# An antibody Fv against a Bacteroidaceae N-acetyltransferase

The surface covered by this antibody was a patch of strands and connecting loops, with a little helix, on an N-acetyltransferase from Bacteroidaceae. It offered a mixture of hydrophobic, polar and charged side chains. All the structures and outcomes we will discuss were computed, so they are plausible predictions that no measurement has confirmed.

The target sequence: MNPKVLKSNNNYPFKNFSGTVWYVAMGDGDISGFMPLKRNNTGFHIDNYYISDDDPSVIDSLLDSLTEAMNNGKFSLTALVHKRHVRDFRRNHFNTTIELSEYDMMQYAPVGYE

The starting Fv: VH: QVQLVQSGAEVKKPGASVKVSCKASGYTFTSHYIHWVRQAPGQGLEWMGYIDPEDGATKYAQNFQDRVTMTRDTSISTAYMELSRLRSDDTAVYYCARRIDIPYGDDVFAYWGQGTTVTVSS VL: DIVMSQSPSSLSASVGDRVTITCKSSQSLYEENLDINMLAWYQQKPGKSPKLLIYWGSTLQSGVPDRFSGSGSGTDFTLTISSLQPEDFATYYCQQLRVPLTFGQGTKLEIK

This is the structural model for those sequences.
Amino acid sequence: MNPKVLKSNNNYPFKNFSGTVWYVAMGDGDISGFMPLKRNNTGFHIDNYYISDDDPSVIDSLLDSLTEAMNNGKFSLTALVHKRHVRDFRRNHFNTTIELSEYDMMQYAPVGYE
Amino acid sequence: QVQLVQSGAEVKKPGASVKVSCKASGYTFTSHYIHWVRQAPGQGLEWMGYIDPEDGATKYAQNFQDRVTMTRDTSISTAYMELSRLRSDDTAVYYCARRIDIPYGDDVFAYWGQGTTVTVSS
Amino acid sequence: DIVMSQSPSSLSASVGDRVTITCKSSQSLYEENLDINMLAWYQQKPGKSPKLLIYWGSTLQSGVPDRFSGSGSGTDFTLTISSLQPEDFATYYCQQLRVPLTFGQGTKLEIK
Repeated sequence: MNPKVLKSNNNYPFKNFSGTVWYVAMGDGDISGFMPLKRNNTGFHIDNYYISDDDPSVIDSLLDSLTEAMNNGKFSLTALVHKRHVRDFRRNHFNTTIELSEYDMMQYAPVGYE
Repeated sequence: QVQLVQSGAEVKKPGASVKVSCKASGYTFTSHYIHWVRQAPGQGLEWMGYIDPEDGATKYAQNFQDRVTMTRDTSISTAYMELSRLRSDDTAVYYCARRIDIPYGDDVFAYWGQGTTVTVSS
Repeated sequence: DIVMSQSPSSLSASVGDRVTITCKSSQSLYEENLDINMLAWYQQKPGKSPKLLIYWGSTLQSGVPDRFSGSGSGTDFTLTISSLQPEDFATYYCQQLRVPLTFGQGTKLEIK
């Protein structure tokens, strides 16, 4: 399976019916993952995301696009992350801020933000 | 319907170990963590830790880190809590618990076992 | 660890009374990204396991009578029973929902 993310998510997020901005990964004509963004006071927040087969390459691809957007906009990004994905988010420079049993709340600070 | 059924009462001497079982039914056992909570006579509730039945990963409350072991047997949908080097102040009712069936309802315990009384006396 | 303090430790009341029990946490339990308070309330009768009443500070669990309500935010929370019934005499516990989990010490509600 090619873990490639479609060009549409590299710097051009799309919106659904609710107006939520979504980052979507595609593989072999199917959605392989998605991360919806909600606005918060300091930037954006992710919860209710999906990663097919918990594929770390899909996580890395989505987070690479998201963190690039956050760096460009100087926004922080928080995420409610399943415990099984915490290592993958940490590899992408997210840090745990609050520990729950089945999730961590994690945060990414944009590069060069003071 | 979700049920958690625990093993029967135990009487132990100081220095011994106890292993309490919690058999789950009415849901996919590996889908949700099992937590253990104890209550000494006339006292409040004390969280001991949890196990993820999927892979066996655990987290223990600091006060129990040296003495507690949580395990599971997925073939019989059963979680276990073992407490070693028992002291008289380990006398308590021990409960297993599982989360509510609501998104982001982590650690909201909607389902509890009936409790297992462990008495530690010489 | 987050410390949970309940008050009062016990109280006596009559059927029909309005009862309030308070719970205070050593840290804010409000999670702005989810717009929830990380707090639950339980009822426990002697010899029985705890029963969930309220979660996220104010959301009533299915099957719990609407005379029970939760209020408050941040560090200060209140459980209210609007018209006490005979079956409500029990001990009540608050719980904060971040690991490591901690409970209040309990409030025993006795018949007067």

Residues were numbered sequentially along each chain. Each mutant was compared with the parent sequence, meaning the best design up to that point.

## Light-chain N33Y

With light-chain N33Y, predicted binding was about the same, and the parent sequence stayed. The asparagine had hydrogen-bonded to target N40 and rested against H45. Tyrosine instead lay against target T42 and T78 and hydrogen-bonded to Q107, apparently an even trade.

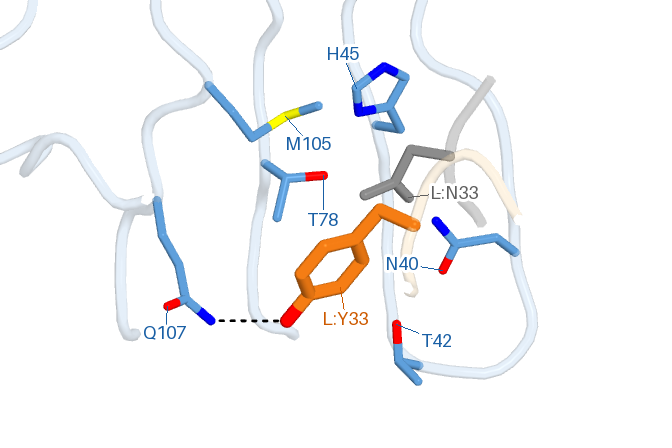
Light-chain N33Y, with the old side chain in gray, the new in orange, and target residues including N40, T42, H45, T78 and Q107 in blue. Only one of the repeated predictions is pictured each time, with dashes for its possible hydrogen bonds; a bond that most other predictions lack is treated as absent in the text.

## Heavy-chain Y50A

Heavy-chain Y50A was predicted to bind worse. This CDR-H2 tyrosine had leaned on target S101, and alanine was probably too small to replace the ring. The mutant could not be placed reliably on the target, so its contacts were unknown.

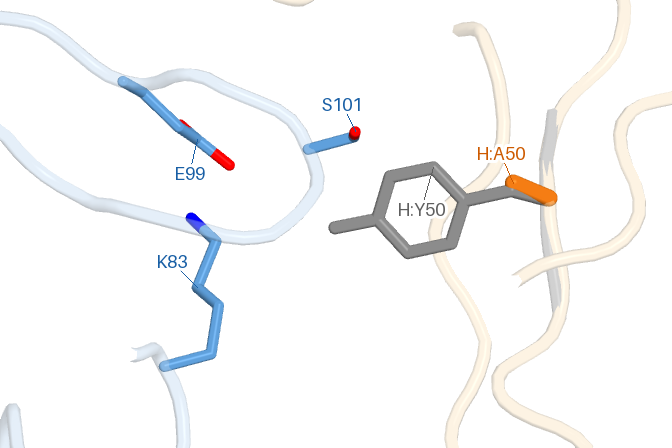
Heavy-chain Y50A, superimposed on the parent pose, near target K83, E99 and S101.

## Heavy-chain R99Y

For heavy-chain R99Y, the prediction was far worse binding. This CDR-H3 arginine had formed a salt bridge with target E102, which a neutral tyrosine cannot do. Lost charge or an awkward ring might have been responsible, but there was no dependable structure to inspect.

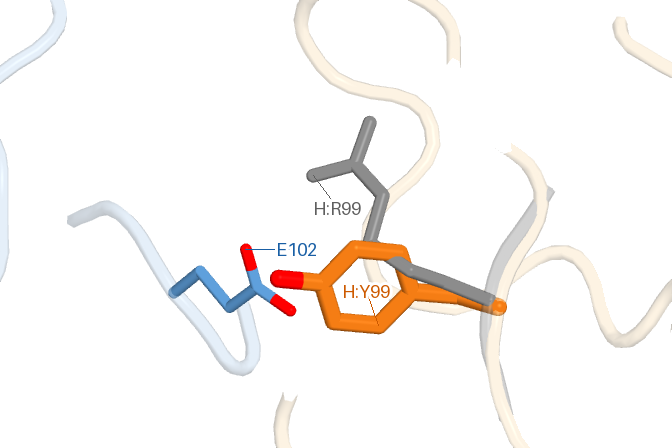
Heavy-chain R99Y, overlaid on the parent pose, beside target E102.

## Heavy-chain S31D/Y104H

The heavy-chain S31D/Y104H mutant was predicted to bind far better and became the parent sequence. In CDR-H1, S31 had made no lasting contact, and aspartate only grazed target E102. In CDR-H3, the smaller histidine ring lay against target D47 and L80, as tyrosine had.

New hydrogen bonds appeared elsewhere: heavy-chain H32 and the backbone of heavy-chain Y33 both engaged target E102, while light-chain N33 reached target T78. The loops may have settled more favorably, although we cannot credit either substitution alone.

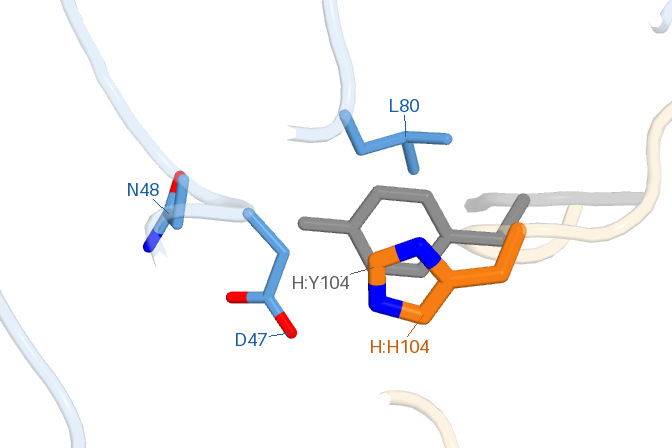
Heavy-chain Y104H with target D47, N48 and L80.

## Heavy-chain R99N/H104F

Heavy-chain R99N/H104F was expected to bind far worse than this new parent sequence. Asparagine lacked the reach and charge that arginine had offered target E102, and phenylalanine removed the ring nitrogens near target D47 and L80. No trustworthy pose emerged, and the effects could not be separated.

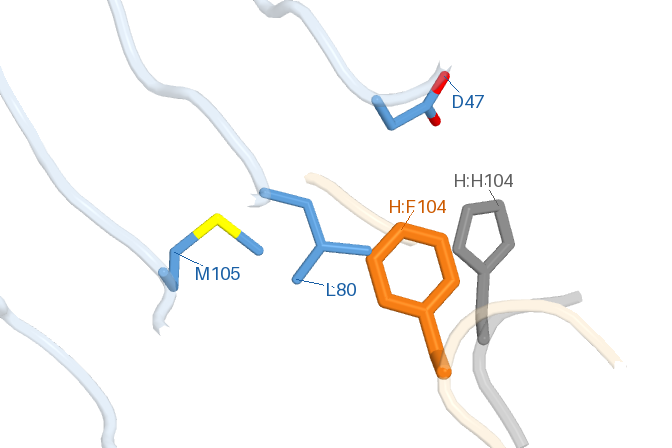
Heavy-chain H104F, placed on the parent pose, with target D47, L80 and M105.

## Light-chain L97W

Modelled binding was worse with light-chain L97W. At this CDR-L3 position, leucine and tryptophan alike only brushed target L100. However, heavy-chain D107 lost its hold on target S101, whose backbone now bonded to heavy-chain Y33 and D106. The bulky ring perhaps disturbed neighboring loops while adding little itself.

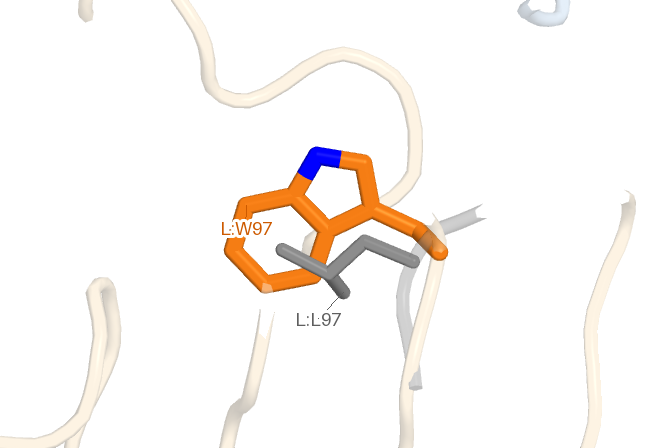
Light-chain L97W, with the parent binder overlaid on the mutant pose and no target residue near enough to draw.

## Heavy-chain R99S

Heavy-chain R99S was predicted to bind far worse. Where arginine had pressed against target E102 and paired with its charge, serine scarcely reached it. Heavy-chain H32 also lost its hydrogen bond to that glutamate. Together with the tyrosine result, this suggested a need for arginine's particular combination of length, flexibility and charge.

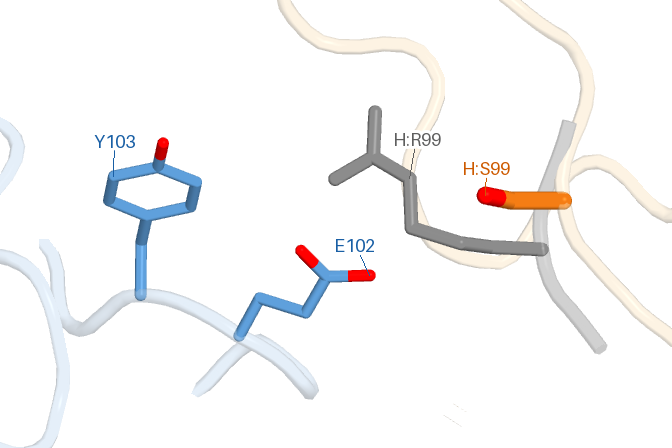
Heavy-chain R99S with target E102 and Y103.

## Heavy-chain Y50H/light-chain V99W

Combining heavy-chain Y50H with light-chain V99W gave far worse predicted binding. The tyrosine had touched target S101, while the valine had nestled against target E99, L100 and S101, bonding backbone to backbone with E99. Tryptophan may have crowded that close approach, but the mutant's placement was uncertain and histidine could also have contributed.

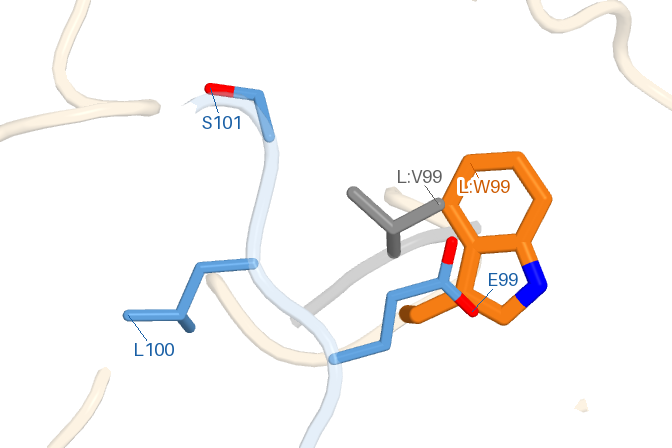
Light-chain V99W, superimposed on the parent pose, with target E99, L100 and S101.

## Heavy-chain Y33L

The heavy-chain Y33L mutant was computed to bind worse. Leucine still lay against target S101 and E102, but the backbone hydrogen bond to E102 disappeared, as did the bond from heavy-chain H32. The aromatic ring may therefore have helped position CDR-H1 for hydrogen bonding.

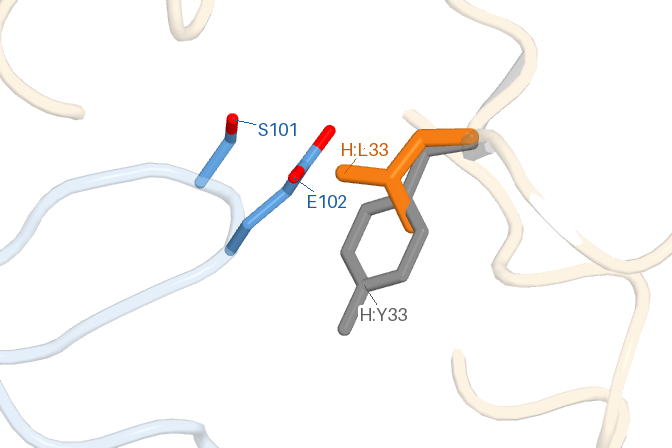
Heavy-chain Y33L, with the parent binder laid over the mutant pose, beside target S101 and E102.

## Heavy-chain D106L/light-chain R98M

With heavy-chain D106L and light-chain R98M, the antibody was predicted to bind better, and both substitutions were carried forward. The aspartate had touched target L100 and hydrogen-bonded to the backbone of E102 and Y103, but had also held a negative charge near E102. Leucine kept only the L100 contact. Methionine, like arginine before it, rested on target I98.

Reduced repulsion and a better hydrophobic match were plausible reasons, with neither substitution tested alone. Notice that the gain came even though target E102 lost its hydrogen bond to heavy-chain H32 and its salt bridge to heavy-chain R99. That bridge was evidently not essential in every setting.

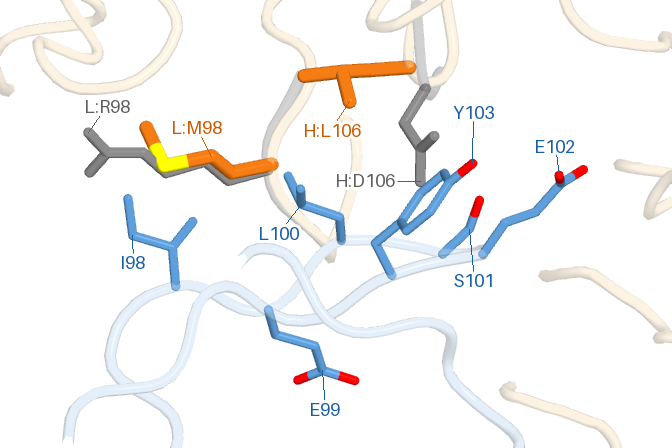
Heavy-chain D106L and light-chain R98M along target residues I98 through Y103.

## Heavy-chain L106P

Heavy-chain L106P was expected to bind better, and this mutant became the parent sequence. Proline kept leucine's contact with target L100. Heavy-chain H32 regained its hydrogen bond to target E102, and heavy-chain Y33 reached target K83, although light-chain V99 left target L100. Because proline restricts the backbone, it may have held CDR-H3 in a suitable shape while remaining nonpolar.

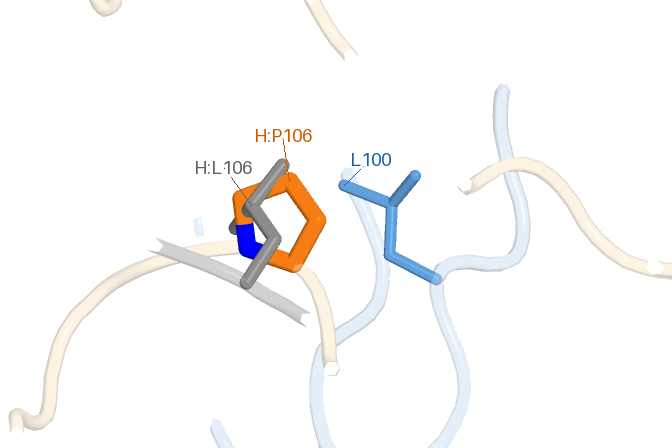
Heavy-chain L106P beside target L100.

## Heavy-chain H104I/light-chain N33T

Pairing heavy-chain H104I with light-chain N33T made predicted binding far worse. Isoleucine touched target D47, N48 and L80, but lacked the backbone hydrogen bond that histidine had made to Y103. Threonine kept target H45 and added M105, while giving up asparagine's hydrogen bonds to K38 and N40. The added packing seemingly failed to repay the lost polar contacts, though either substitution could have dominated.

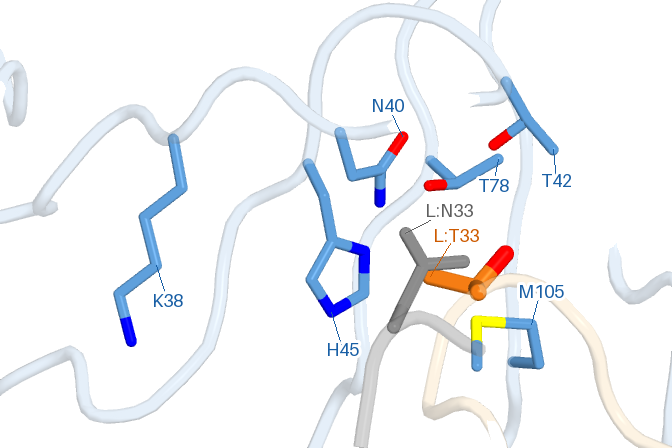
Light-chain N33T among target residues including K38, N40, H45 and M105.

## Heavy-chain K59R/light-chain V99R

The mutant carrying heavy-chain K59R and light-chain V99R was predicted to bind worse. The heavy-chain arginine preserved lysine's salt bridge to target E99. The light-chain arginine also paired with that glutamate, but lost valine's backbone hydrogen bond and brought positive charge near target K83. Those costs may have outweighed the extra salt bridge, although the substitutions were not separated.

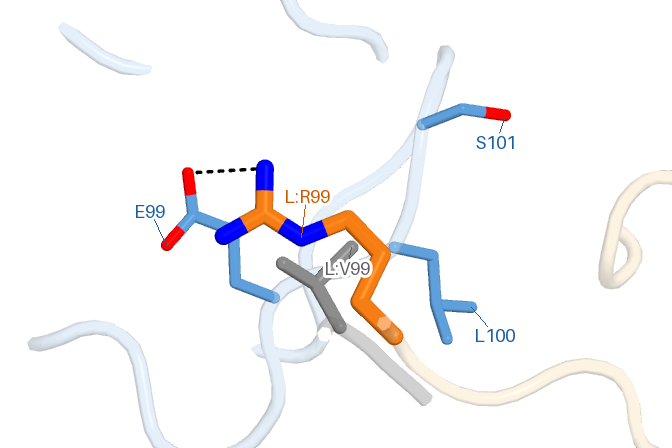
Light-chain V99R with target E99, L100 and S101.

## Heavy-chain H32Y/R99G

For heavy-chain H32Y/R99G, computed binding was far worse. Histidine had hydrogen-bonded to target E102, and arginine had lain against E102 and Y103. Glycine probably left a gap and loosened CDR-H3, while tyrosine may have fitted poorly. Without a credible pose, both ideas remained conjecture.

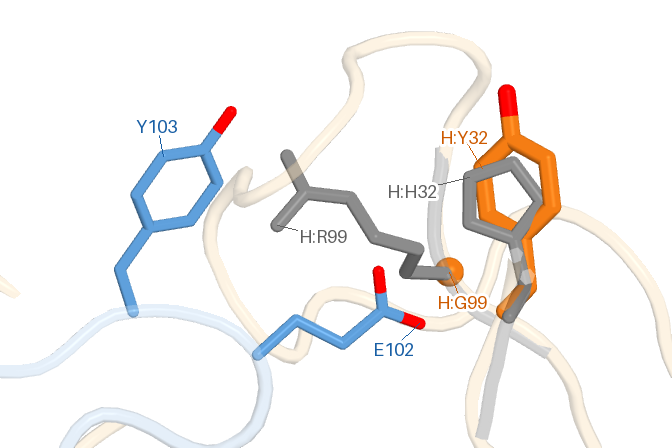
Heavy-chain H32Y/R99G, overlaid on the parent pose, with target E102 and Y103.

## Heavy-chain S31D/Y104H/D106P with light-chain R98M

The best design of the series carried heavy-chain S31D/Y104H/D106P and light-chain R98M, and it was predicted to bind far better than the starting Fv, with a confidently modelled interface.

Its sequence: VH: QVQLVQSGAEVKKPGASVKVSCKASGYTFTDHYIHWVRQAPGQGLEWMGYIDPEDGATKYAQNFQDRVTMTRDTSISTAYMELSRLRSDDTAVYYCARRIDIPHGPDVFAYWGQGTTVTVSS VL: DIVMSQSPSSLSASVGDRVTITCKSSQSLYEENLDINMLAWYQQKPGKSPKLLIYWGSTLQSGVPDRFSGSGSGTDFTLTISSLQPEDFATYYCQQLMVPLTFGQGTKLEIK

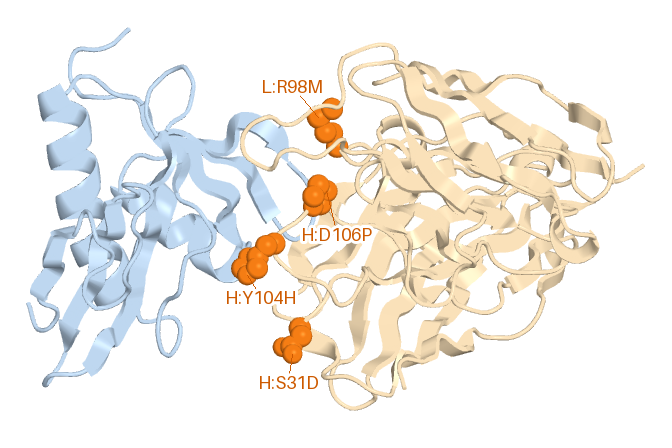
The whole final complex, with the target in pale blue, the binder in pale orange and side chains that differ from the start as orange spheres.

So what did this target want? The predictions favored a close fit along target I98 through Y103. Hydrophobic I98 and L100 suited nonpolar partners: light-chain M98, tested only in combination, and heavy-chain P106, preferred over leucine. Target E99 took a salt bridge from heavy-chain K59 and a backbone hydrogen bond from compact light-chain V99. Around target S101 and E102, the predictions favored aromatic heavy-chain Y33 and Y50 and the long heavy-chain R99, with heavy-chain H32 supplying a hydrogen bond. Heavy-chain H104 and light-chain N33 provided further polar contacts.

Above all, the predictions argued against replacing heavy-chain R99, since every mutant lacking it fared far worse. They also discouraged shrinking those tyrosines or enlarging light-chain L97 and, less directly, placing an acid at heavy-chain 106 or a large side chain at light-chain 99.